The target was a bacterial phytochrome chromophore attachment site domain-containing protein, possibly represented here by a single domain.

Target sequence: MVQTLHSLVSSLAIAQNESELRSRFMDCARELFEAETWGWKSLNDRFEIVDCELQGVSNTILKHYQEVGCDRDPLMRFAIEHHTPVHEQIIFTSEQWQCSLIYQHVFSRYHIEHIAIAPIIGNGRLLGKMYVART

The binder was a nanobody (VHH) of 119 residues. Both chains are numbered sequentially, without an antibody numbering scheme.

Starting nanobody sequence: EVQLVESGGGVVQPGGSLRLSCAASGSPVSDGLTAWYRQAPGKQRELVALINQDGIIISADSVKGRFTISRVNAKDTVYLQMNSLRPEDTALYYCYMFKVGRYDVDDYWGQGTLVTVSS

Co-folded model of the target and the binder:
Amino acid sequence: MVQTLHSLVSSLAIAQNESELRSRFMDCARELFEAETWGWKSLNDRFEIVDCELQGVSNTILKHYQEVGCDRDPLMRFAIEHHTPVHEQIIFTSEQWQCSLIYQHVFSRYHIEHIAIAPIIGNGRLLGKMYVART
Amino acid sequence: EVQLVESGGGVVQPGGSLRLSCAASGSPVSDGLTAWYRQAPGKQRELVALINQDGIIISADSVKGRFTISRVNAKDTVYLQMNSLRPEDTALYYCYMFKVGRYDVDDYWGQGTLVTVSS
């Protein structure tokens, strides 16, 4: 999962085709990553979400995520700071994951047990993120 | 409080080797993800290699085959063995630790140790 996301993010560096990559990702994520939940978020210069596309999960997950806040999402913080894809198993032990606020308040409510995210970087700037998840 | 102290930097000829050490205090190195970053003059800081709590290692493509990260838990120390050094490896090398908690994350940076590769 993380290696495939790393390869996909690296492909963005050669192409001016963010829109094409988004369409391919959203159409094929189930087959490419064995994902049950996936999404794409686009950000503006102030890191505010300007567009969001989700599959396999209710949009109410966004409300629960906002209650935690992105500053208390270790996956998001690591991925953005280091411009690298990350899976929960890279930064958490299984016990740390299951005890974390982000898992308990957000992901477990939606039966998400495993998640990987990747930042979308264009010309050295964070443009958004993609994520894949499953039970 | 967690403190990270790097050592082992210096001046070396191209093709040479150096071993960097990062001594941690205030937390076992096994409690978090530990990494080496580097920053060359005029460039952004970049990841060199990391080792997580379970021993999973990720290295930057530019150093694969030449640099090896390792951890000795009994000494609370992380190492970066640097072989086949090139002038473009010249940078300030930082030790970094990322710890996840129940409600927050903490990250810690060392002061850096300078590596200069020149004839």
């Amino acid at each position: 999962m993380v290696q495939t996301l790393h390869s996909l993010v690296s492909s963005l560096a050669i192409a001016q085709n963010e829109s094409e990559l988004r369409s391919r990702f959203m159409d094929c994520a189930r087959e490419l990553f064995e994902a049950e939940t996936w999404g794409w978020k686009s950000l503006n210069d102030r890191f505010e979400i300007v567009d969001c596309e989700l599959q396999g999960v209710s949009n109410t997950i966004l409300k629960h995520y906002q209650e935690v806040g992105c500053d208390r999402d270790p996956l998001m913080r690591f991925a953005i700071e280091h411009h690298t894809p990350v899976h929960e198993q890279i930064i958490f032990t299984s016990e740390q994951w299951q005890c974390s606020l982000i898992y308990q308040h957000v992901f477990s409510r939606y039966h998400i047990e495993h998640i990987a995210i990747a930042p979308i970087i264009g010309n050295g700037r964070l443009l958004g993120k993609m994520y894949v998840a499953r039970t | 409080e967690v403190q990270l102290v790097e050592s082992g930097g210096g001046v070396v000829q191209p093709g040479g080797s150096l071993r960097l050490s990062c001594a941690a205090s205030g937390s076992p190195v096994s409690d978090g993800l530990t990494a080496w970053y580097r920053q060359a003059p005029g460039k952004q800081r970049e990841l060199v290699a990391l080792i997580n709590q379970d021993g999973i290692i990720i290295s930057a493509d530019s150093v694969k085959g030449r640099f090896t990260i390792s951890r000795v838990n009994a000494k609370d120390t992380v190492y970066l063995q640097m072989n086949s050094l090139r002038p473009e490896d010249t940078a300030l090398y930082y030790c970094y630790m990322f710890k996840v908690g129940r409600y927050d994350v903490d990250d810690y940076w060392g002061q850096g140790t300078l590596v200069t590769v020149s004839s």

The site on the target was largely helical, with some contribution from loops. It included the nonpolar residues P74, F78, I90, I91, F92 and L101, together with the charged or polar R77, E81, H82 and Q96. The nanobody met this surface with all three CDRs and framework residue Y37. All structures and binding effects described here came from computational prediction and assessment of the interface, not from measurement. Each design was made from, and compared with, the best design up to that point, termed the incumbent.

## Design 1: Q53R and R102D

In the starting nanobody, CDR2 residue Q53 hydrogen-bonded to the target's I91 backbone and to Q96, and rested against T93. CDR3 residue R102 formed a backbone-to-backbone hydrogen bond with target L101. Together, Q53R and R102D were predicted to weaken binding greatly, and the starting sequence remained the incumbent.

The complex could not be modelled with confidence, so no new contacts were assigned. The longer arginine may have been unable to reproduce the glutamine's hydrogen bonds, but the charge reversal at position 102 could also have contributed.

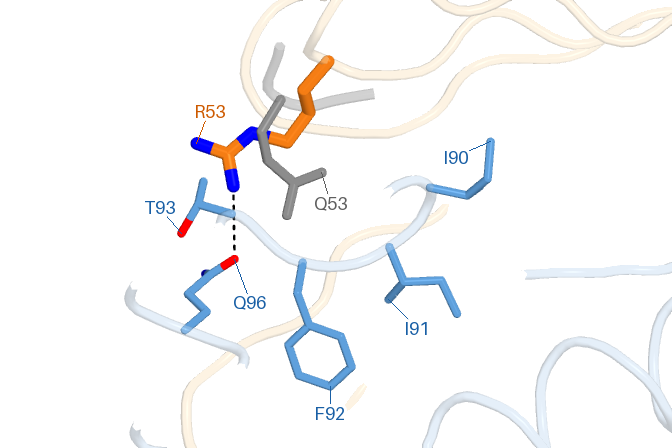
Q53R is shown with target residues I90, I91, F92, T93 and Q96, with the old side chain in gray, the new one in orange and the target's residues in blue. Only one of the repeated predictions is pictured each time, with dashes for its possible hydrogen bonds; some don't hold up in repeat predictions, and the text doesn't count them.

## Design 2: I58R and V105A

I58 in CDR2 lay against target I90. V105 in CDR3 touched target P74 and R77, and its backbone hydrogen-bonded to R77. The substitutions I58R and V105A were predicted to boost binding markedly, and this design became the incumbent.

R58 still lay against I90. A105 kept the P74 contact and the hydrogen bond but no longer packed against R77. The smaller side chain may have let CDR3 settle more comfortably on the target, although the contacts did not clearly explain the gain and neither substitution was tested alone.

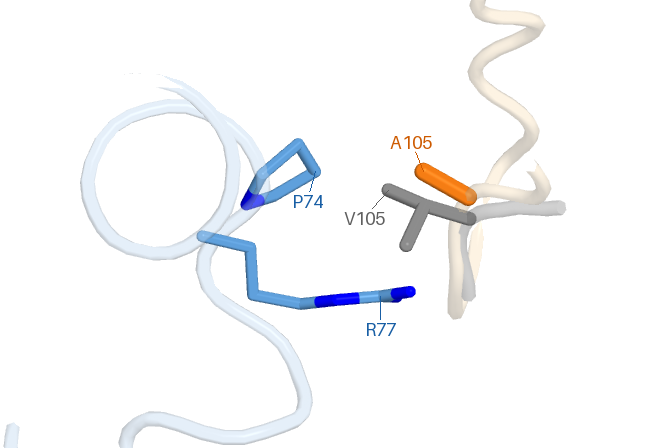
V105A is shown with target residues P74 and R77.

## Design 3: R102V

Besides its backbone bond to target L101, the incumbent's R102 hydrogen-bonded to the C99 backbone and to Q104. R102V was predicted to leave binding essentially unchanged and was not adopted.

Valine retained only the bond to L101. The arginine's other hydrogen bonds therefore seemed to add little, as is common when polar groups can interact equally well with water.

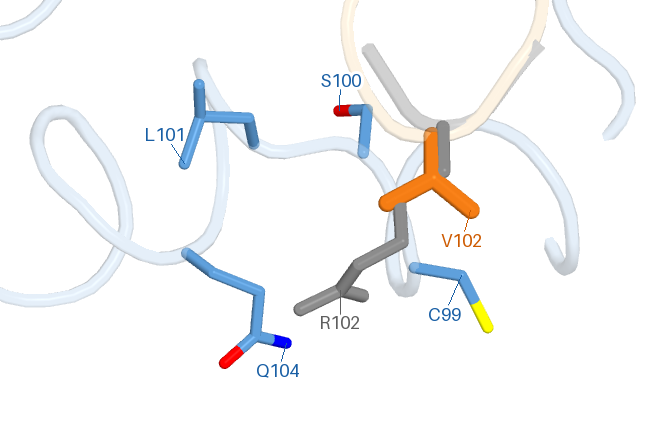
R102V is shown with target residues C99, S100, L101 and Q104.

## Design 4: R102S and Y103H

This design combined R102S, at the CDR3 position bonded to target C99, L101 and Q104, with Y103H, whose original tyrosine leaned on L101. The pair was predicted to impair binding, so the incumbent stood.

S102 kept only the backbone bond to L101, and H103 still touched that leucine. Because valine had lost the same bonds without penalty, their loss was an unlikely explanation. Greater loop flexibility with serine or a poorer fit of histidine was possible, but the contacts did not identify a cause.

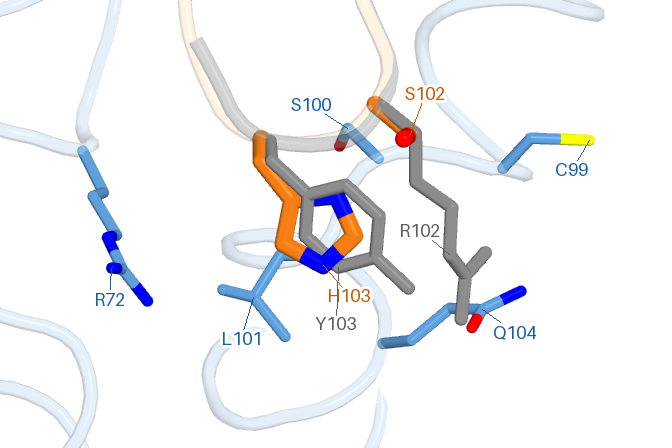
R102S and Y103H are shown with target residues R72, C99, S100, L101 and Q104.

## Design 5: D54A and D107F

D54 in CDR2 only grazed target T93. D107 in CDR3 sat near the similarly charged target E81, and in the starting model it had also formed a salt bridge with R77. With D54A and D107F, binding was predicted to diminish sharply, and both were discarded.

A54 made no consistent target contact, while F107 lay against E81. Any relief of charge repulsion was apparently outweighed, perhaps because an aromatic ring suited the charged R77/E81 patch poorly, or because D54 helped to shape CDR2. The two effects could not be separated.

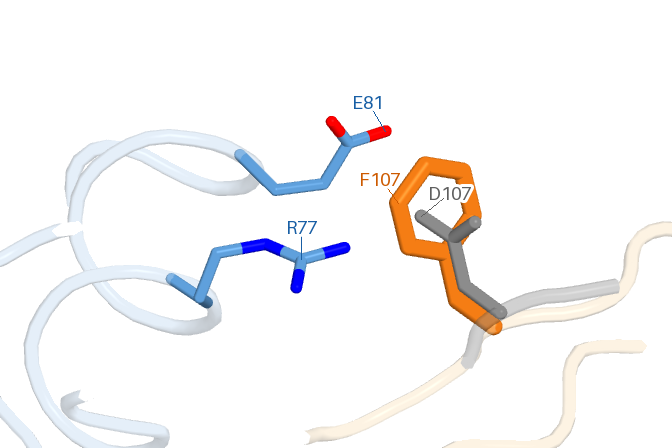
D107F is shown with target residues R77 and E81.

## Design 6: R58S and F98I

The nanobody's R58 contacted target I90, and the ring of CDR3 residue F98 nestled among target P74, F78 and I91. Introducing R58S and F98I was predicted to weaken binding severely. The incumbent was retained.

No reliable binding arrangement emerged. A branched isoleucine may have failed to fill the nonpolar space occupied by the flat ring, and serine may have been too short to cover I90. Either or both could have been responsible.

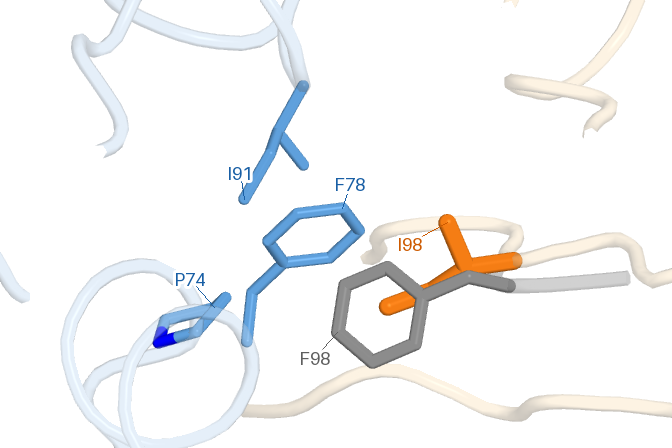
F98I is shown with target residues P74, F78 and I91.

## Design 7: I56L and R102P

I56 in CDR2 made only glancing contact with target Q89 and I90, whereas R102 hydrogen-bonded to target C99, L101 and Q104. I56L with R102P had no appreciable effect on predicted binding, and neither was carried forward.

L56 rested against I90, and P102 preserved only the backbone bond to L101. Since proline lacks an amide hydrogen, that bond presumably used its carbonyl oxygen, which would help explain how such different residues could maintain it.

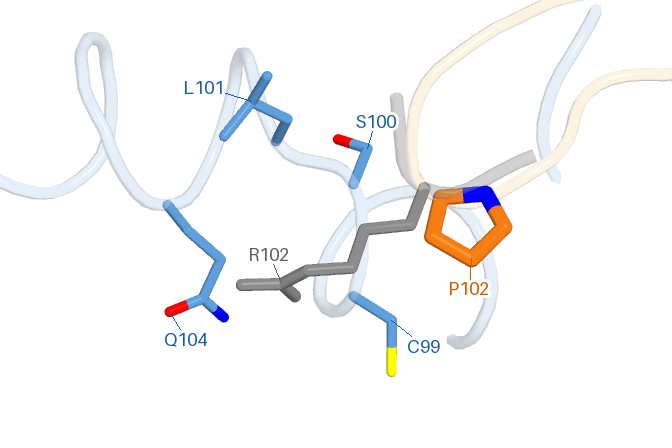
R102P is shown with target residues C99, S100, L101 and Q104.

## Design 8: R58L

R58L replaced the CDR2 arginine that lay along target I90. Predicted binding stayed about level, and arginine was kept.

Leucine made the same contact, suggesting that the aliphatic part of the side chain mattered more than its charge. This pointed indirectly to V105A as the main source of the gain in design 2, though isoleucine itself was not restored to check this.

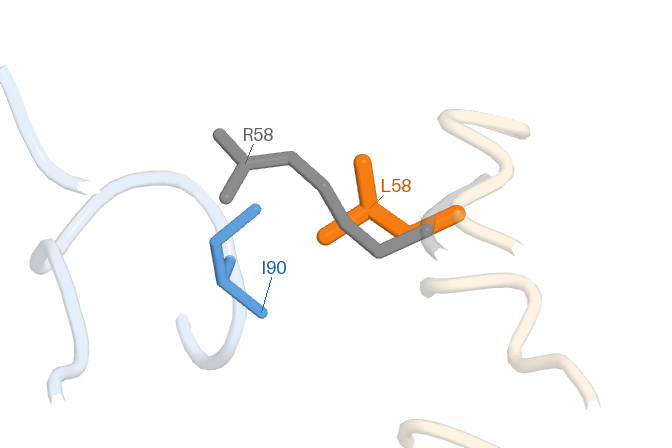
R58L is shown with target residue I90.

## Design 9: Y103D

The CDR3 tyrosine beside target L101 was exchanged for a small acidic residue. Y103D was predicted neither to improve nor to impair binding, and the incumbent stood.

D103 still touched L101. Elsewhere, nanobody V100 lost contact with target I91, and R102 lost its bond to the C99 backbone. Tolerance of so different a side chain suggested that position 103 was peripheral and did not require a ring.

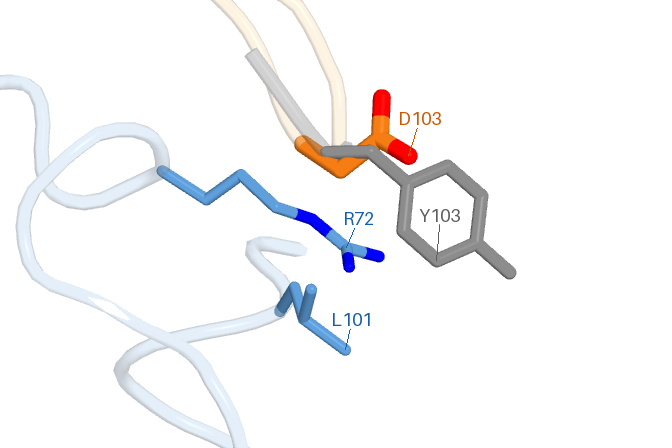
Y103D is shown with target residues R72 and L101.

## Design 10: R102Y

R102Y placed an aromatic residue where the nanobody's arginine had bonded to target C99, L101 and Q104. Little change in binding was predicted, and the substitution was not retained.

Y102 lay across C99, S100 and L101 and kept the backbone bond to L101, while its neighbour Y103 lost contact with that leucine. The new packing may simply have balanced the lost interactions.

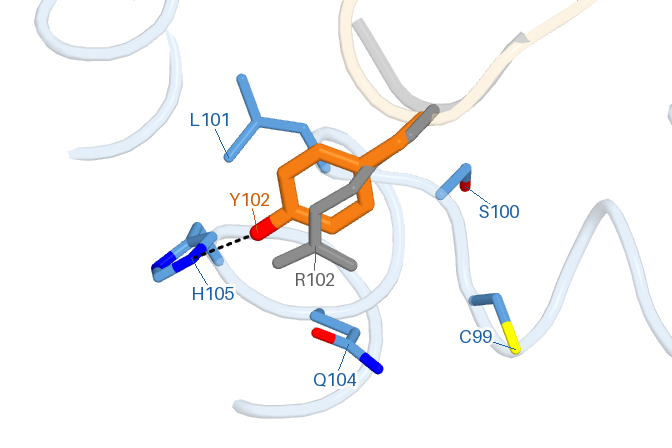
R102Y is shown with target residues C99, S100, L101, Q104 and H105.

## Design 11: L50V

L50 in CDR2 was another nanobody residue resting against target I90. Shortening it through L50V was predicted to diminish binding, so leucine was kept.

Valine no longer reached the target consistently. Nanobody D107 regained its salt bridge with target R77, but this evidently did not compensate. The likely cost was a gap in the nonpolar cover over I90.

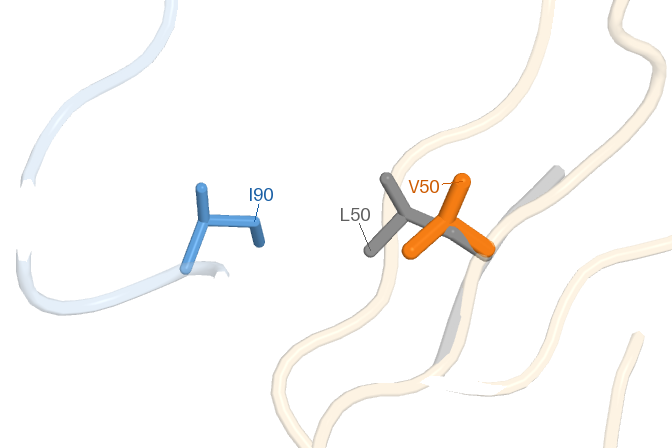
L50V is shown with target residue I90.

## Design 12: F98Y

F98Y added a hydroxyl to the CDR3 ring that sat among target P74, F78 and I91. It was predicted to strengthen binding, and this design, which also carried I58R and V105A, became the incumbent.

Y98 maintained the ring's contacts and gained a hydrogen bond to the P74 backbone. The hydroxyl probably reached the backbone carbonyl, adding a well-placed polar interaction without sacrificing nonpolar packing.

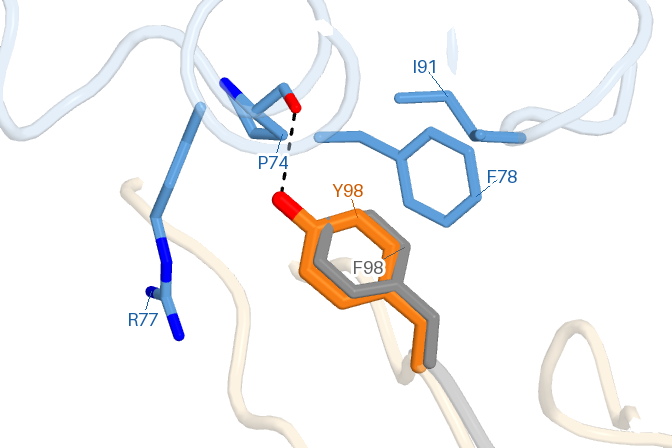
F98Y is shown with target residues P74, R77, F78 and I91.

## Design 13: R102Y with Y98 present

In the new incumbent, R102 still hydrogen-bonded to target C99, L101 and Q104. R102Y was predicted to make no real difference to binding here either, and arginine remained.

Tyrosine again spread over C99, S100 and L101 while preserving the backbone bond. Packing and side-chain hydrogen bonding appeared to be roughly interchangeable at this position.

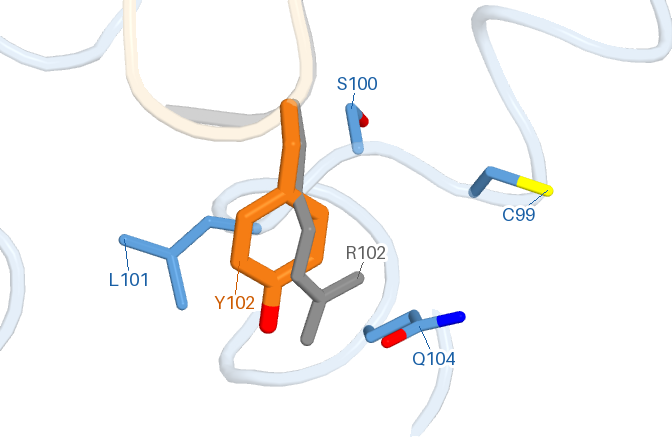
R102Y is shown with target residues C99, S100, L101 and Q104.

## Design 14: Y103D with Y98 present

Y103, still adjacent to target L101, was again replaced by aspartate. Binding was predicted to be much the same with Y103D, which was not adopted.

D103 touched target R72 as well as L101, although no salt bridge was seen. Nanobody R102 gained packing against target S100 and L101, and CDR1 residue L33 lost contact with target I91. These shifts apparently had little net effect, consistent with a permissive edge of the interface.

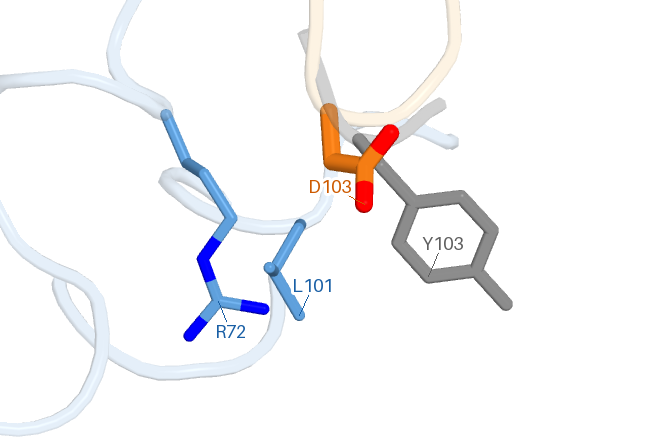
Y103D is shown with target residues R72 and L101.

## Design 15: D54L

D54 in CDR2 only brushed target F92 and T93. The substitution D54L was predicted to impair binding, and the incumbent was retained.

Leucine made firmer contact with T93, but nanobody N52 no longer packed against target I90. Aspartate often stabilizes turns, so its removal may have disturbed CDR2. That would also fit design 5, although D54A was not isolated there.

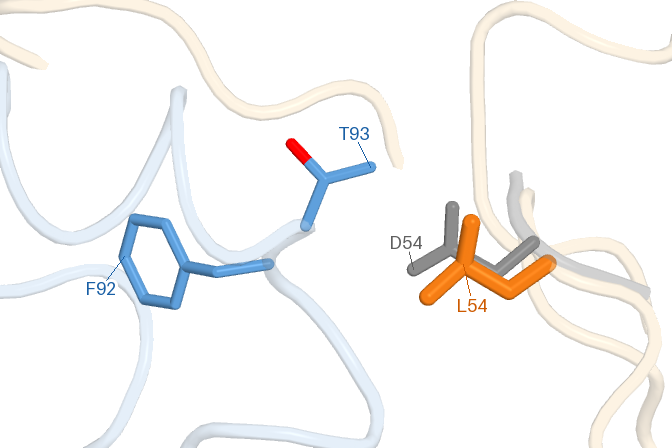
D54L is shown with target residues F92 and T93.

## Final design

The best design overall was design 12, which carried I58R, V105A and F98Y. It was predicted to bind much more strongly than the starting nanobody, and its interface was modelled with moderate confidence. In this model, R58 hydrogen-bonded to the backbone of target P85, and D107 formed the salt bridge with target R77.

Final nanobody sequence: EVQLVESGGGVVQPGGSLRLSCAASGSPVSDGLTAWYRQAPGKQRELVALINQDGIIRSADSVKGRFTISRVNAKDTVYLQMNSLRPEDTALYYCYMYKVGRYDADDYWGQGTLVTVSS

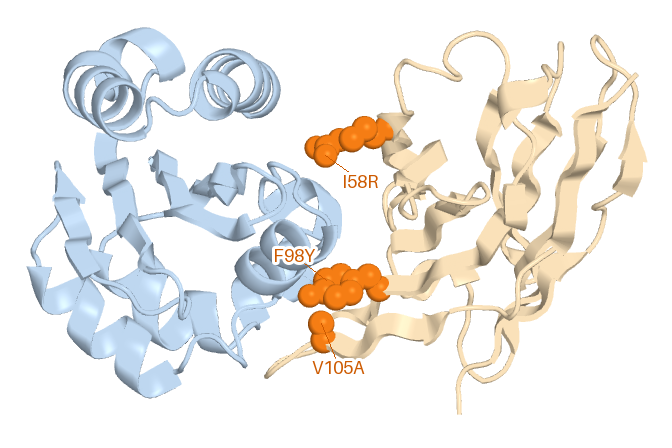
The final complex is shown with the target in pale blue, the nanobody in pale orange and the side chains that differ from the start as orange spheres.

## What the predictions favored

The predictions favored close nonpolar coverage of target P74, F78, I90 and I91. Nanobody position 98 did best with tyrosine, which supplied both a ring and a hydrogen bond to the P74 backbone, and position 50 benefited from the reach of leucine. Arginine and leucine served equally at position 58, and alanine was probably preferred to valine at 105. L33 and V100 added nonpolar contacts, N52 and Q53 bonded to the target backbone from Q89 to I91, and Y37 and Y96 bonded to target H82, although none of these was tested by a single substitution.

Nanobody positions 102 and 103 accepted varied side chains without predicted gain, and the backbone bond to target L101 persisted in every confidently modelled substitution at 102. The predictions argued against shortening L50 or replacing D54 with leucine. They also disfavored Q53R with R102D, R102S with Y103H, D54A with D107F, and R58S with F98I, though the responsible member of each pair remained uncertain.